The binding site on PTS lactose/cellobiose transporter subunit IIA poses a problem of mixed chemistry. Its helices display methionines and other nonpolar residues among glutamates, histidines and a lysine, so a binder has to cover a greasy surface while accommodating the charges around it.

The target sequence is: MTYEEISEKAMELIMCSGESKVHSMNAIKASKEYDFDTAKEEIKKANKAFSNAHEIQNELLTEETKTGKSLTNILMVHAQDHLSMALMLKDNAIEIIDVYKKIKELEEKI

The starting design, a helical minibinder of 84 residues, is: SSEMFEEAKELIREIARSGEMSAPMKKFVLGMGEFFMARTDEERKRLAKELVEEAEKLLRDNVKSERGRRILKMILKHLRRAAQ

All structures and binding outcomes described here are computed, not measured. Every mutation is in the binder, and each mutant is built on and compared with the current lead, initially the starting design.

In terms of predicted binding, R13K leaves the binder on par with the current lead. Arg13, in the binder's first helix, forms a salt bridge with target Glu12, whereas lysine only grazes target Glu8 and Glu12. The bridge seems dispensable, at least while the positive charge remains. Arg13 is retained.

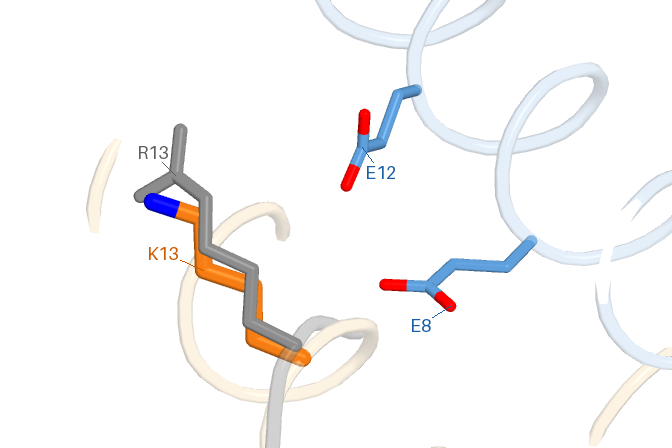
R13K beside target Glu8 and Glu12, with the old side chain in gray, the new one in orange and target residues in blue. Throughout, dashed lines are the polar contacts of just the one model drawn; only those that persist from model to model count as bonds in the text.

Carrying M21P, the modelled complex appears less stable than the current lead. Met21 reaches from a binder loop to rest against target Met11, and the mutant cannot be placed reliably. Proline shortens that reach and restricts the backbone, either of which could be responsible.

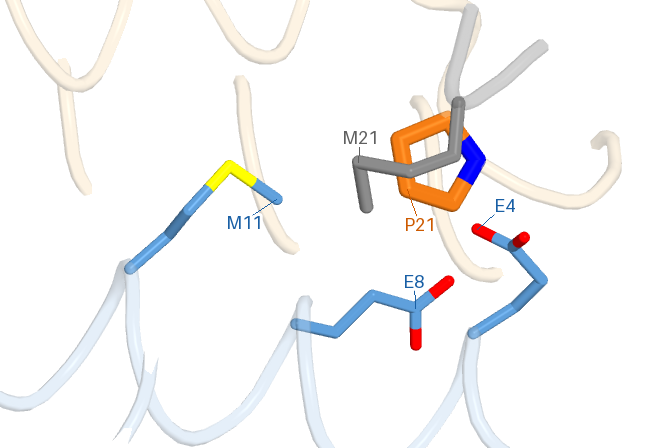
M21P with target Glu4, Glu8 and Met11.

The K9H/A16R mutant shows greatly reduced predicted binding. In the lead's first helix, Lys9 lies along target Met15 and pairs with Glu19, while binder Ala16 sits against target Glu8. No dependable arrangement emerges for the mutant. A shorter, mostly neutral histidine may forfeit the salt bridge, and arginine may crowd the alanine site, but the effects cannot be separated.

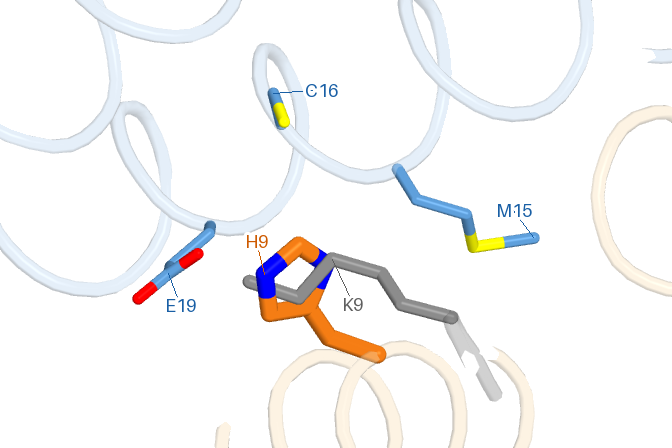
K9H with target Met15, Cys16 and Glu19.

The binding prediction for F5V/G33A is a loss. Binder Phe5 covers target Gly18, Glu19 and Val22, and Gly33, in the binder's second helix, just brushes target Ile14 and Met15. The mutant's placement is uncertain. Valine may leave the space over the target glycine unfilled, or the added methyl at position 33 may hold the helices apart.

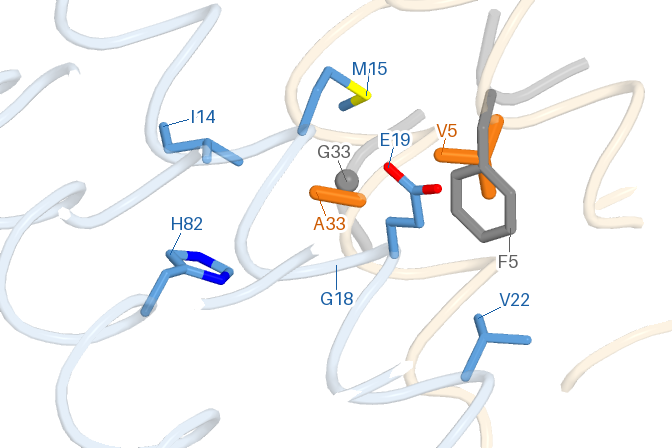
F5V and G33A with target Ile14, Met15, Gly18, Glu19, Val22 and His82.

M37E is predicted to make the binder superior to the current lead. Met37, in the second helix, merely leans on target Lys21. Glutamate keeps that contact and adds a salt bridge to the lysine and a hydrogen bond to target His82. This polar complementarity probably outweighs the loosening of binder Ala8 from target Met15. The mutant becomes the current lead.

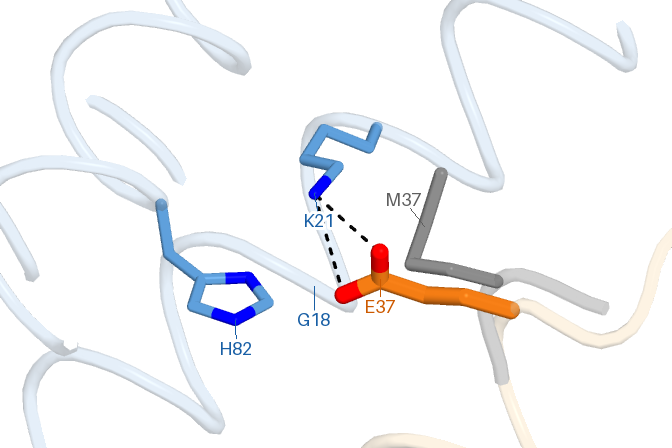
M37E with target Gly18, Lys21 and His82.

With A8L/E37H, the computed complex appears far less stable than the current lead, and its geometry is unresolved. Histidine removes the negative charge that binder Glu37 offers target Lys21. Leucine may also be too large for position 8, where alanine lightly touches target Met15, so neither mutation can be blamed alone.

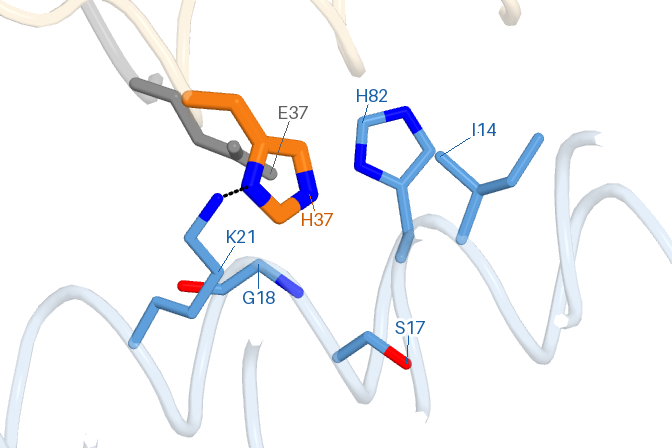
E37H with target Ile14, Ser17, Gly18, Lys21 and His82.

The L30F mutant shows reduced predicted binding. Leu30, in the binder's second helix, meets target Leu75, and phenylalanine extends the contact to target Met11, Ile14 and His78. The contacts do not explain the loss, and show that touching more of the target need not mean a better fit.

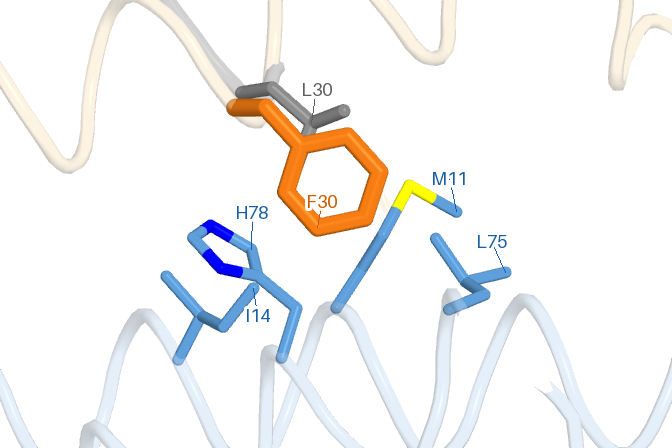
L30F with target Met11, Ile14, Leu75 and His78.

For S1N/E6Y, the computed binding call is a loss. At the binder's N terminus, asparagine skims target Val22, where serine has no lasting contact. Tyrosine removes the like-charge approach of binder Glu6 to target Glu19 but finds no steady partner. Relieving that repulsion ought to help, so the cause remains unclear.

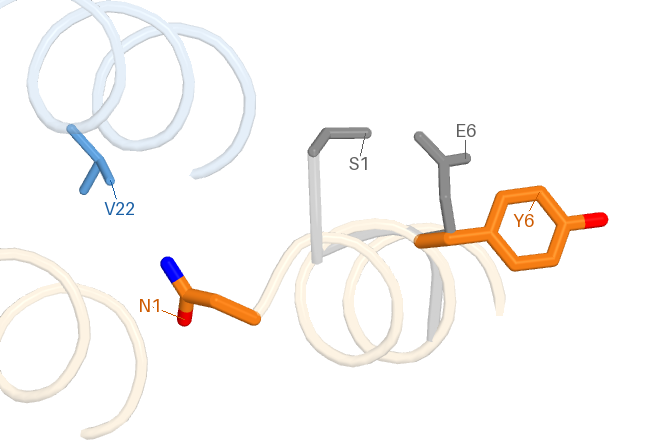
S1N and E6Y with target Val22, the old binder superimposed on the new pose.

A8V/K26I is expected to bind better than the current lead. Binder Val8 settles against target Met15, which alanine hardly reaches. In the second helix, Ile26 gives up the lysine's salt bridge to target Glu4, keeps the contact with target Met11 and adds one with Leu75. Closer nonpolar packing plausibly explains the gain, though each mutation's share is unknown. Both are carried forward.

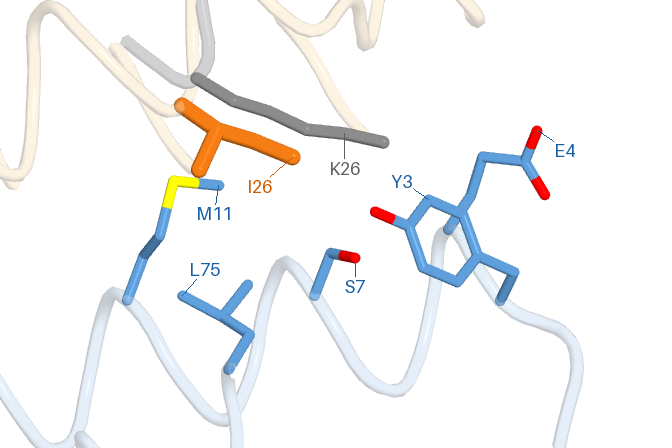
K26I with target Tyr3, Glu4, Ser7, Met11 and Leu75.

Carrying F5E/F36R, the modelled complex appears much less stable than the current lead. The binder loses the Phe5 ring over target Gly18, Glu19 and Val22 and the Phe36 ring against target Met15, and no clear binding mode remains. Both replacements put charge into packing sites, and Glu5 may additionally be repelled by target Glu19.

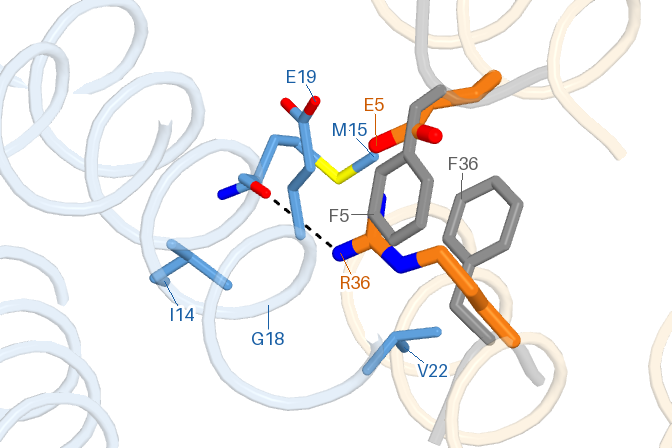
F36R and F5E with target Ile14, Met15, Gly18, Glu19 and Val22.

The F5V/K9R mutant shows sharply reduced predicted binding. Binder Val5 makes only a glancing contact with target Met15, and Arg9 keeps the salt bridge to target Glu19 but no longer lies along Met15. Binder Met21 and Glu37 also lose packing against target Glu8 and Lys21, respectively, suggesting that the disturbance spreads across the interface.

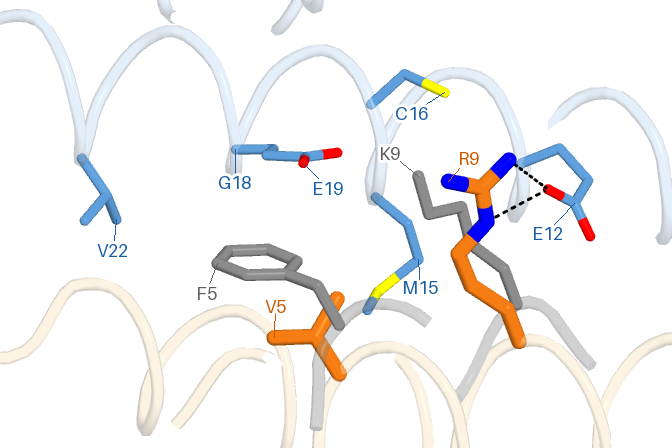
K9R and F5V with target Glu12, Met15, Cys16, Gly18, Glu19 and Val22.

The predicted effect of F5V/F36N on binding is a loss. Binder Val5 contacts target Met15 and Glu19 but no longer covers Gly18 or Val22. Binder Asn36 trades the ring's contact with target Met15 for faint ones with Gly18, Glu19 and Val22. New packing of binder Glu37 on target Gly18, and of binder Arg39 on target Met25, apparently fails to compensate.

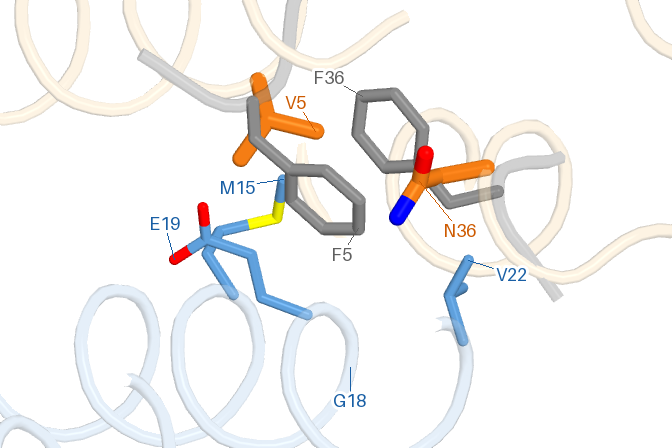
F5V and F36N with target Met15, Gly18, Glu19 and Val22.

In modelled binding, S2D is on par with the current lead. Ser2, at the start of the binder's first helix, scarcely contacts target Glu19. Aspartate gains a hydrogen bond to target His23 but brings a like charge near Glu19, and the two effects may cancel. Ser2 is retained.

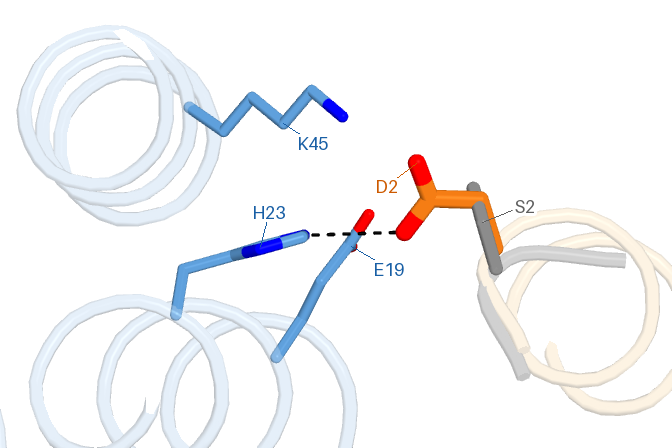
S2D with target Glu19, His23 and Lys45.

With F5E/E37M, the predicted complex appears far less stable than the current lead and has no well-defined structure. The binder loses both its aromatic cover over target Gly18, Glu19 and Val22 and its charge partner for target Lys21. Both probably matter, since methionine at position 37 is also the poorer option when compared alone with glutamate.

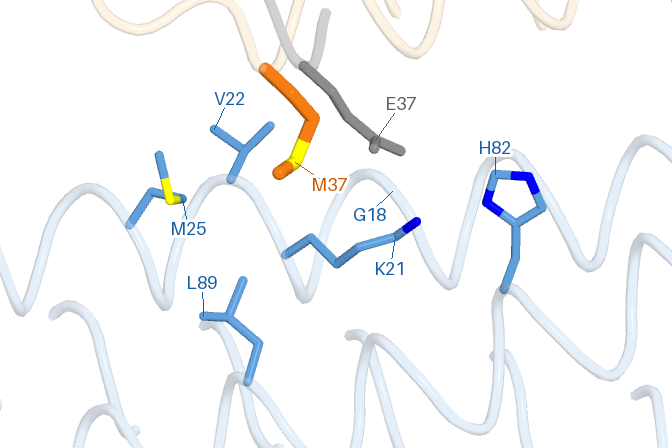
E37M with target Gly18, Lys21, Val22, Met25, His82 and Leu89.

The M21E/V29L mutant shows greatly reduced computed binding. In the lead, Met21 lies across target Glu4, Glu8 and Met11, while binder Val29 fits against target Met11 and Met15. The mutant cannot be positioned with confidence. Glutamate would face an acidic patch, making repulsion a likely contributor, although the larger leucine may also fit poorly.

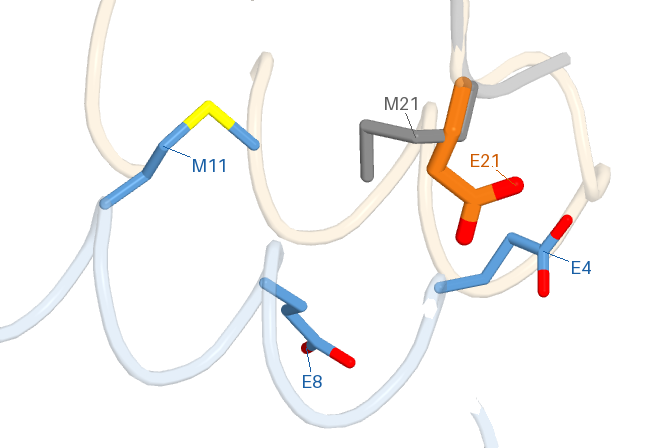
M21E with target Glu4, Glu8 and Met11, the mutant superimposed on the earlier design's pose.

The binding prediction for F5R/V29L is a large loss. Binder Arg5 contacts target Glu19 without forming a salt bridge and abandons Gly18 and Val22. Binder Leu29 keeps target Met11 but loses Met15, from which binder Lys9 also withdraws. New contacts elsewhere, including a backbone hydrogen bond between binder Met21 and target Glu4, seem insufficient to replace this packing.

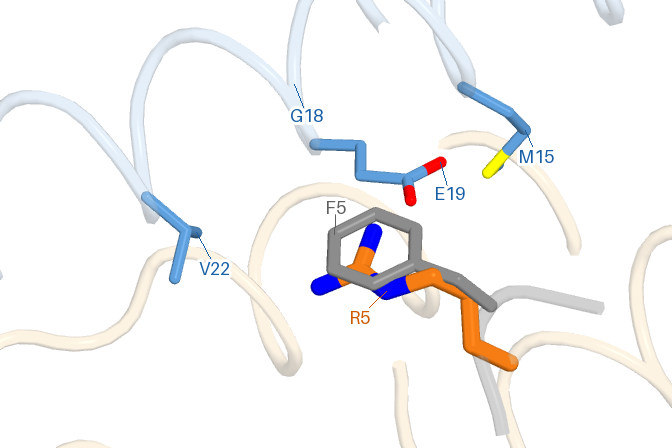
F5R with target Met15, Gly18, Glu19 and Val22.

I12L/E37M is predicted to make the binder far inferior to the current lead. In the first helix, Leu12 retains isoleucine's contact with target Met11 but not with Glu8. Binder Met37 still rests on target Lys21 but cannot pair with its charge. The missing salt bridge likely contributes, perhaps alongside the altered branching at position 12, despite added contact between binder Phe5 and target Met15.

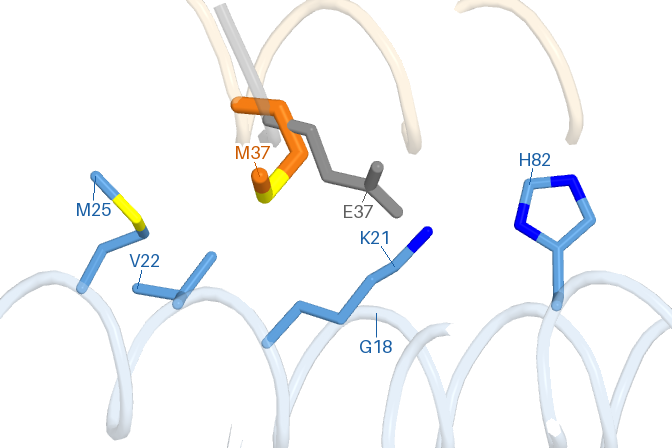
E37M with target Gly18, Lys21, Val22, Met25 and His82.

Carrying F36L/M74E, the modelled complex appears more stable than the current lead. Binder Leu36 leaves target Met15 and only grazes Val22, while position 74, in the fourth helix, has no persistent target contact before or after. Elsewhere, binder Phe5 gains target Met15, binder Glu37 meets target Gly18, and binder Ser2 hydrogen-bonds to target His23. The benefit may therefore be an indirect reseating of the interface, attributable to neither mutation alone. Both are kept.

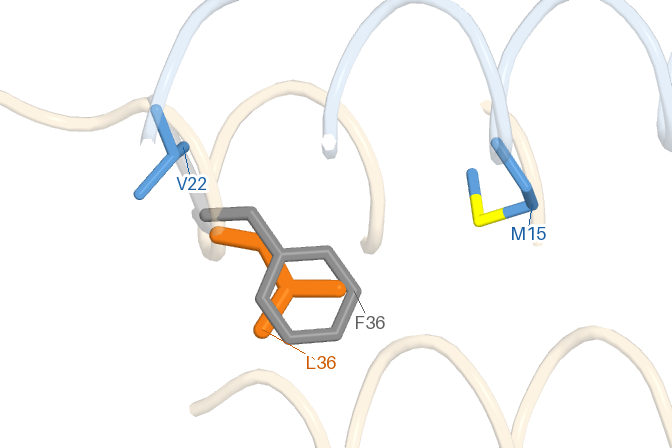
F36L with target Met15 and Val22.

The best design overall combines A8V, K26I, F36L, M37E and M74E. It is predicted to bind far better than the starting design, with a confidently modelled interface.

Its sequence is: SSEMFEEVKELIREIARSGEMSAPMIKFVLGMGEFLEARTDEERKRLAKELVEEAEKLLRDNVKSERGRRILKEILKHLRRAAQ

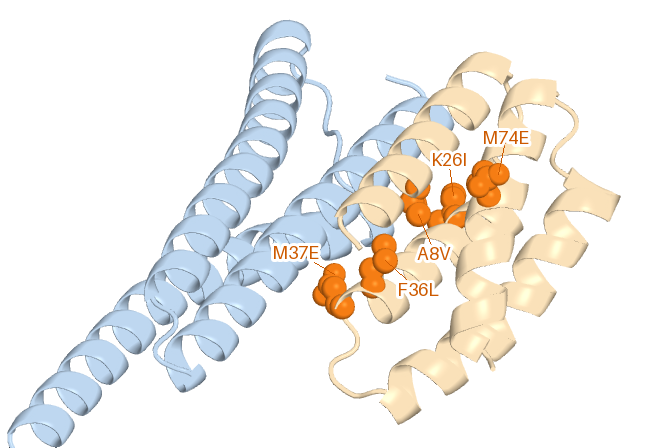
The final complex, with the target in pale blue, the binder in pale orange and side chains that differ from the start as orange spheres.

The predictions favor a binder that lays a nonpolar face over target Met11, Met15 and Leu75, here supplied by binder Val8, Ile12, Met21, Ile26, Val29 and Leu30. They favor phenylalanine at binder position 5, over target Gly18 and Val22: every mutant lacking it fares worse, although each carries a second mutation. Charge is best placed where it has a partner, with binder Glu37 against target Lys21, the one gain traced to a single mutation, and binder Lys9 bridging to target Glu19 while its aliphatic stem covers Met15. Position 36 need not be aromatic, at least alongside M74E.

The predictions disfavor proline at binder position 21, phenylalanine at position 30 and removal of the negative charge at position 37. On the weaker evidence of double mutants, they also argue against small or charged residues at position 5, an acid at position 21 facing target Glu4 and Glu8, and enlargement of binder Ala16 or Val29.